# Substitutions in a minibinder against a DUF882 domain-containing protein

The target was a DUF882 domain-containing protein from Betaproteobacteria.

Target sequence: MDRRDFLKQGLRLGAAAAGSLVLPAGFTAQAQAAELGFDLTRGSRVLNLTRPESGEKLNIEYMRDGRWLDNSYSYLCWLLRDIHVNKHVAMDYNLIAILDWTQWYLRQYGYTQPLQILSGYRTPYTNEHTEGAKKDSQHLYGKAIDLRIPGVSAEYLGKLFRWLSRGGVGVYPGSNFVHIDTGRVRTWRG

Starting binder sequence: MRTPEEYYKDPNTPPSVKFAYKKHKSTLGEEKADKKMEKYLSEGYSFKKAAFKVLEEQLEKDDE

Structure prediction before any mutation:
């Protein structure tokens, strides 16, 4: 699927959902970014994400001088959708801030590969059919992401996210991924 | 030689680095965090590199 097809598909579905959520967490995302110690009010913010299971890629300038650009939130929510049933929701802006800081931090050490999104929003159907998923998963509410980064171990990512202390962190070394969410601060191993 | 607080107050210091320094004060306590930062600064590391070295120490300690 090329970028134009992704854009058209995202605009149709994302516009309906994003239209109802145009402003809901703009200030919240900025507040969370400030608490994480980076200033979203200055310069260009770019996220570079992939969804390996679908083959989708998104390299997007999503914010400039503190403003969300065009339909960037809709494009991010579409990438983070339940790809098994092609349904999306408004993803918690605080997840976006965590991804941004993590990408920025790791690039300081030469890790420039995209963040690989393994799971984002899950419908109840998908969650029930996901191995190891909890019935009250934060994925059901658009508040969780499972990810990995090529060349960075799940153990290291888990330590980094635990240090950030912005929500739940699950470390899955055998499957090489980490769960992050914006719920209560807590950690576990899977 | 500038102190960690002088670097923190510098408007040119990236906010993400300032966050790391403040986080160290929360995780290690102010005295220990500043001692570690000053050690690395005295060794010639920039404020950013010092903050990241202190972070790396905390991440490595969790391996024990």

All structures and binding outcomes here were predicted from modelled interfaces, and none was measured.

## Around target Lys159 and Trp163

Variant 1 combined His24Gln and Asp62Glu and scored far below the starting binder, which remained the baseline. Binder His24, in helix 2, had rested against target Trp163, while Asp62, in helix 4, had touched target Lys159 and formed a salt bridge with Arg162. The variant could not be placed reliably on the target, so its contacts offered no explanation, and neither substitution could be blamed alone.

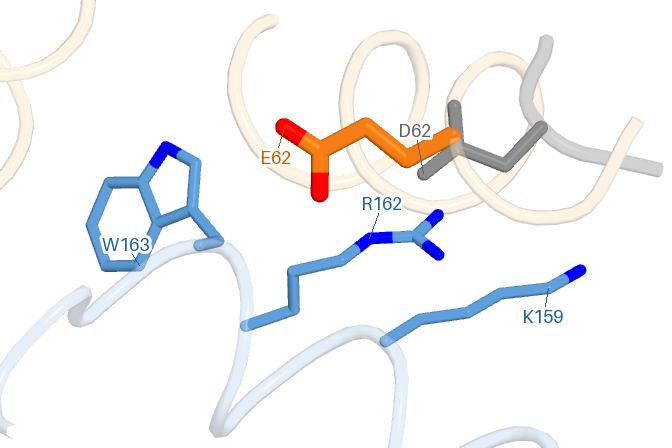
Asp62Glu, overlaid on the earlier pose, with the old side chain gray, the new one orange, and target Lys159, Arg162 and Trp163 blue. Only one of the repeated predictions is pictured each time, with dashes for its possible hydrogen bonds; the text goes by what most predictions agree on, which may be fewer bonds.

With Thr27Met and Leu59Lys in variant 2, predicted affinity fell sharply, and both were dropped. Binder Thr27, in helix 2, had only grazed target Trp163. Leu59, in helix 4, had lain against target Tyr156 and Lys159, with a backbone hydrogen bond to the latter. No dependable binding arrangement emerged. Placing a positive charge beside Lys159 was a plausible cause, although this pair did not isolate it.

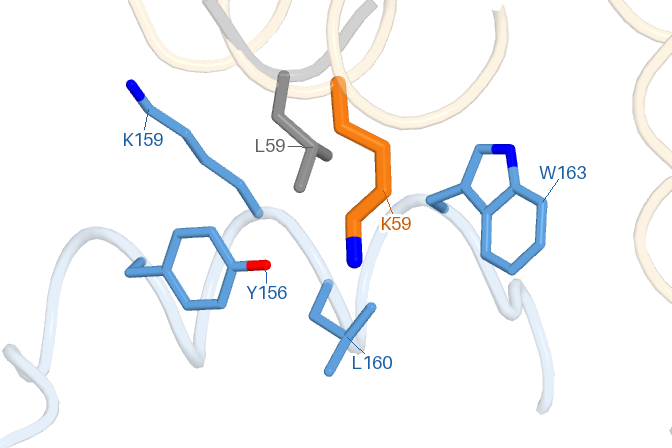
Leu59Lys, overlaid on the earlier pose, with target Tyr156, Lys159, Leu160 and Trp163.

## Helix 4 beside target Gln108 and Tyr105

Variant 3, Lys48Trp, was disfavored by the calculation and set aside. Binder Lys48 had hydrogen-bonded to target Gln108. With tryptophan there, the binder's position became uncertain. The rigid indole may have been too bulky for a site that accommodated a flexible lysine.

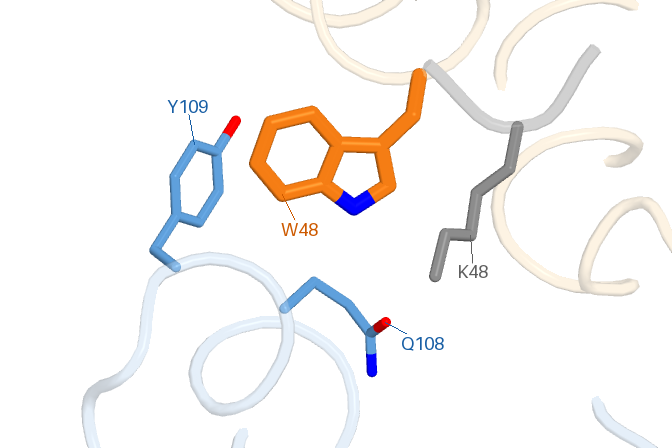
Lys48Trp with target Gln108 and Tyr109.

Pro15Ile and Leu55Tyr made variant 4 far inferior by the score, leaving the baseline unchanged. Binder Pro15, in helix 2, had contacted target Asp39, and Leu55 had nestled against target Tyr105 and Trp163. A larger ring bearing a hydroxyl might have crowded those aromatic neighbors. However, the modelled complex was too uncertain to show this, and losing the proline could also have mattered.

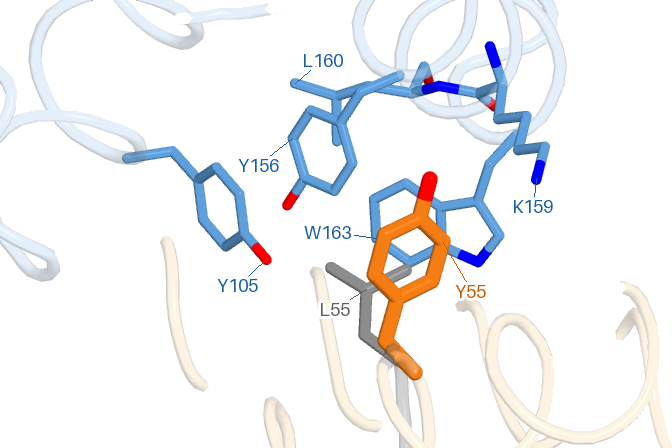
Leu55Tyr, overlaid on the earlier pose, with target Tyr105, Tyr156, Lys159, Leu160 and Trp163.

## The aromatic surface around target Trp104

Variant 5 introduced Ser16Phe and Ala20Val in helix 2, and predicted affinity rose greatly. Binder Ser16 had contacted only target Trp104. Phe16 kept that contact, reached target Leu36, Gly37, Phe38, Arg45 and Trp101, and formed a backbone-to-backbone hydrogen bond with Gly37. Where binder Ala20 had scarcely reached target Trp163, Val20 sat against both Trp104 and Trp163. In helix 4, Gln58 and Leu59 also gained contact with Trp163, including a hydrogen bond from Gln58.

The larger nonpolar side chains probably covered hydrophobic surface that serine and alanine had left open, although their separate shares were unknown. Both were carried forward in the new baseline.

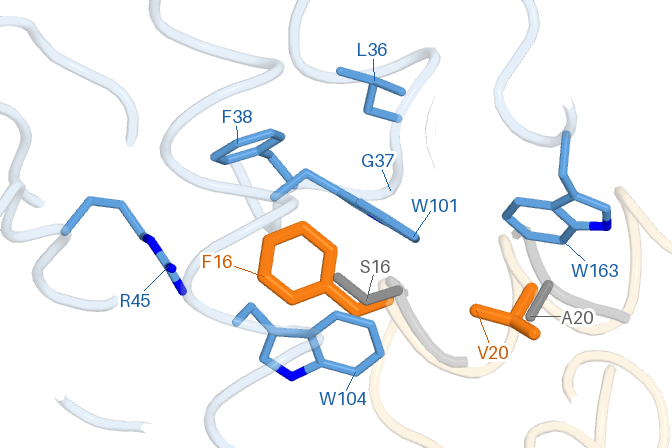
Ser16Phe and Ala20Val with target Leu36, Gly37, Phe38, Arg45, Trp101, Trp104 and Trp163.

With Phe52Leu in variant 6, the modelled interface improved, and this substitution joined the baseline. Binder Phe52, in helix 4, had touched target Trp104, Tyr105, Gln108 and Tyr109. Leu52 retained only Tyr105 and Gln108, and binder Lys48 lost its packing against Gln108 while keeping the hydrogen bond. These losses did not explain the gain. Perhaps the smaller leucine fitted more easily beside the target's rings.

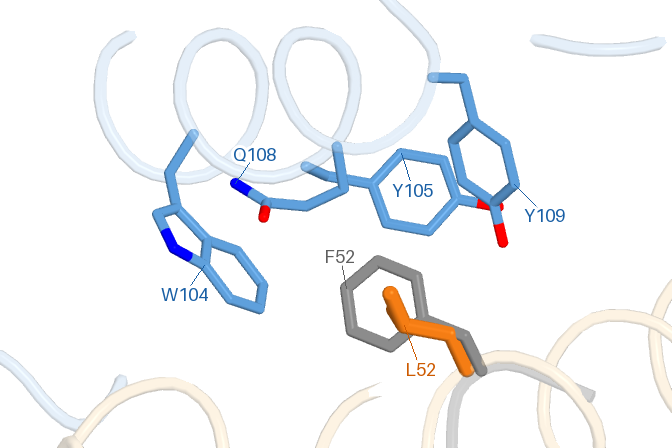
Phe52Leu with target Trp104, Tyr105, Gln108 and Tyr109.

## Helix 4 facing target Leu160 and Trp163

Variant 7 carried Leu59Lys alone and scored far below the updated baseline, so leucine stayed. Binder Leu59 had been surrounded by target Tyr156, Lys159, Leu160 and Trp163, whereas the lysine variant had no trustworthy placement. This time the loss belonged to a single substitution. A largely nonpolar site bordered by a lysine was probably a poor home for another positive charge.

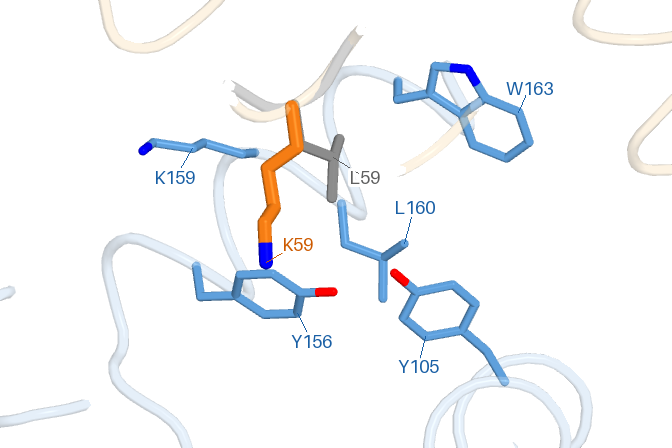
Leu59Lys, overlaid on the earlier pose, with target Tyr105, Tyr156, Lys159, Leu160 and Trp163.

Leu55Phe and Asp63Asn, paired in variant 8, were strongly disfavored by the calculation and discarded. Binder Leu55 had contacted target Tyr105 and Trp163, and Asp63 had formed a salt bridge with target Lys159. The new contacts could not be established. Neutral asparagine cannot form that ion pair, and phenylalanine may have been too large at position 55, but the effects were not separated.

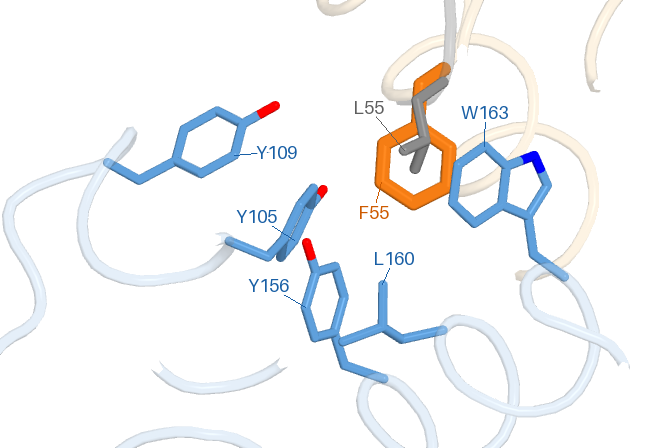
Leu55Phe with target Tyr105, Tyr109, Tyr156, Leu160 and Trp163.

Variant 9 combined Thr27Leu with Leu55Gln, and the modelled interface deteriorated markedly, so neither was kept. Binder Leu27 made fuller contact with target Trp163 than threonine had. Gln55 still touched Trp163 but replaced leucine's packing against target Tyr105 with a hydrogen bond. Elsewhere, binder Phe16 lost its packing and backbone hydrogen bond with target Gly37, binder Phe19 exchanged target Glu35 for Phe38, and binder Lys23 approached the like charge of target Arg166.

The new hydrogen bond may not have repaid the cost of placing a polar amide among aromatic rings. A preference for leucine fitted every variant at position 55, though each had included a second substitution.

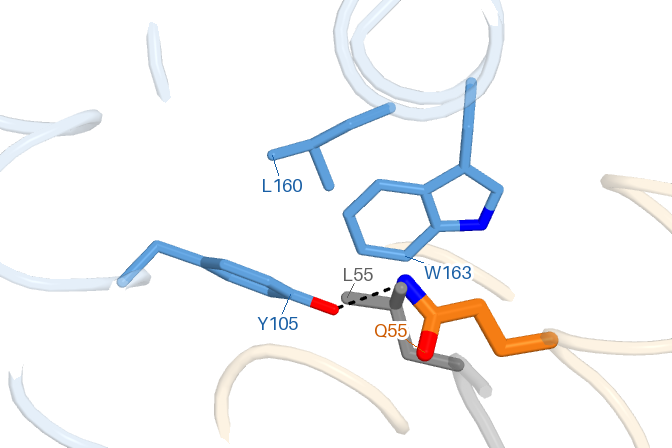
Leu55Gln with target Tyr105, Leu160 and Trp163.

## Polar contacts with target Gln108 and Tyr109

Lys48Ile, in variant 10, left predicted affinity about the same and was not adopted. Binder Ile48 leaned against target Gln108 in place of lysine's hydrogen bond, and binder Lys49 gained a hydrogen bond to the Gln108 backbone. Binder Phe16 and Val20 reached target Asp100 and Trp101, respectively. Meanwhile, Phe16 lost its hydrogen bond to target Gly37, and binder Phe19 lost contact with Trp101 and Trp163. These shifts may have roughly cancelled.

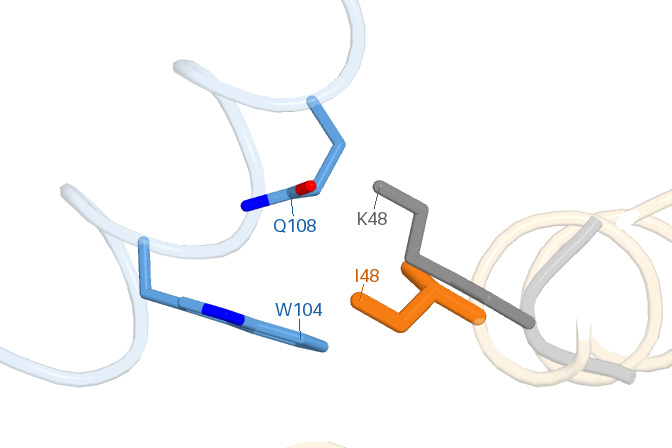
Lys48Ile with target Trp104 and Gln108.

Variant 11, with His24Ser and Glu56His, scored about level with the baseline, which was retained. The short binder Ser24 only brushed target Trp163, where histidine had made fuller contact, and binder Val20 also lost that ring. In helix 4, Glu56 had touched and hydrogen-bonded to target Tyr109, whereas His56 did both with target Tyr156. Either the lost contacts contributed little, or the new tyrosine partner compensated.

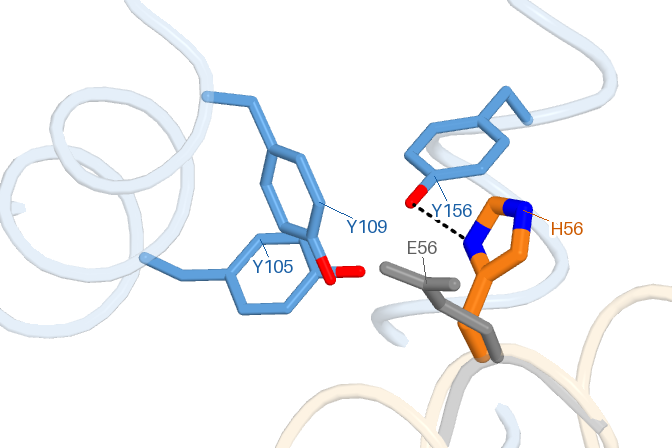
Glu56His with target Tyr105, Tyr109 and Tyr156.

## The start of helix 2 and the adjoining loop

Thr13Val made no appreciable difference to the score in variant 12, and threonine was kept. Neither side chain at this binder loop position held a persistent contact with the target, which probably explained why exchanging a hydroxyl for a methyl mattered so little.

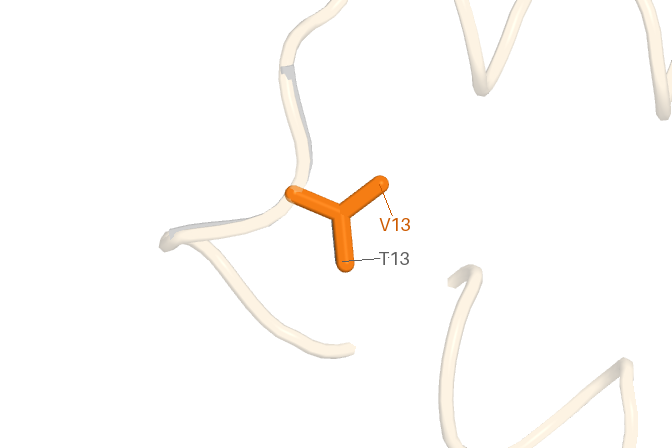
Thr13Val, with no target residue near enough to be drawn.

Variant 13 paired Pro15Ser with Asp63Tyr, and predicted affinity hardly moved, so the baseline stood. Binder Ser15 replaced proline's packing against target Asp39 with hydrogen bonds to the backbone of Gly37 and Asp39. In helix 4, Tyr63 lay against target Lys159 in place of aspartate's salt bridge. That ion pair therefore appeared replaceable, at least alongside Ser15.

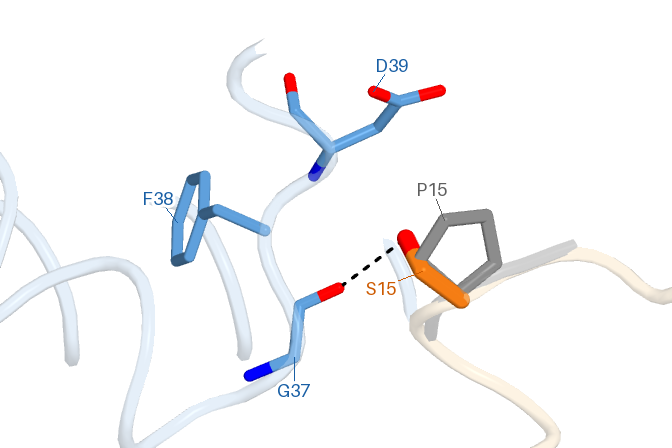
Pro15Ser with target Gly37, Phe38 and Asp39.

## From target Gln108 to the Gly37 loop

Lys48Thr, in variant 14, was neither favored nor disfavored by the calculation and was not carried forward. Binder Thr48 hardly reached target Gln108, and lysine's hydrogen bond was gone. Together with the isoleucine result, this suggested that the bond was dispensable and that tryptophan's penalty had come from its size or shape.

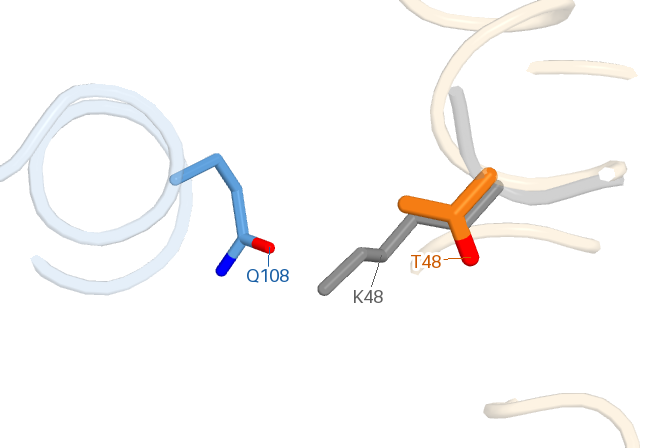
Lys48Thr with target Gln108.

With Phe16Gly and Gln58Leu in variant 15, predicted affinity fell steeply, and both were rejected. Binder Gly16 kept only faint contact with target Phe38, Trp101 and Trp104, losing phenylalanine's interactions with Gly37 and Arg45. Binder Leu58 merely skimmed target Trp163, which glutamine had both touched and hydrogen-bonded. Binder Phe19 and His24 lost contact with target Glu35 and Trp163, respectively, and binder Lys23 lost its hydrogen bond to the target Leu164 backbone.

Glycine probably left a gap and may have loosened helix 2, while leucine's side chain could not hydrogen-bond. Either substitution could have contributed.

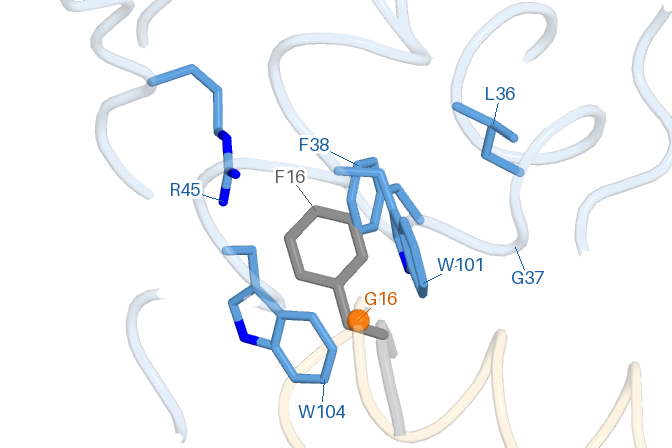
Phe16Gly with target Leu36, Gly37, Phe38, Arg45, Trp101 and Trp104.

## The whole interface

The best design overall was variant 6, which carried Ser16Phe, Ala20Val and Phe52Leu and scored far above the start.

Final binder sequence: MRTPEEYYKDPNTPPFVKFVYKKHKSTLGEEKADKKMEKYLSEGYSFKKAALKVLEEQLEKDDE

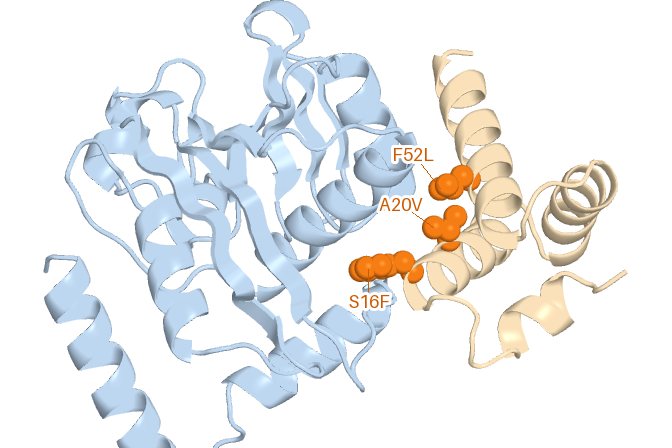
The whole final complex, with the target pale blue, the binder pale orange, and side chains that differ from the start shown as orange spheres.

The predictions favored a binder that covered the target's aromatic surface, especially Trp101, Trp104, Tyr105 and Trp163, with suitably sized nonpolar side chains. On helix 2, that meant aromatic Phe16 together with compact Val20, alongside Val17 and Phe19. On helix 4, leucine was favored over phenylalanine at position 52 and over lysine at 59. Leucine also appeared preferable at 55, on the evidence of paired substitutions.

Polar contacts accompanied this core in the confidently modelled final complex. Binder Lys23 hydrogen-bonded to the target backbone, Gln58 did so to target Trp163, and Asp62 paired with target Arg162, though none was tested alone. Binder positions 13 and 48 tolerated some single substitutions, and 15, 24, 56 and 63 tolerated particular pairs.

The calculations argued against tryptophan at 48 and a positive lysine at 59. They also disfavored variants with an aromatic ring or polar amide at 55, glycine at 16 with leucine at 58, or glutamine at 24 with glutamate at 62. Overall, predicted affinity seemed to depend more on the fit of the nonpolar core than on adding contacts or hydrogen bonds.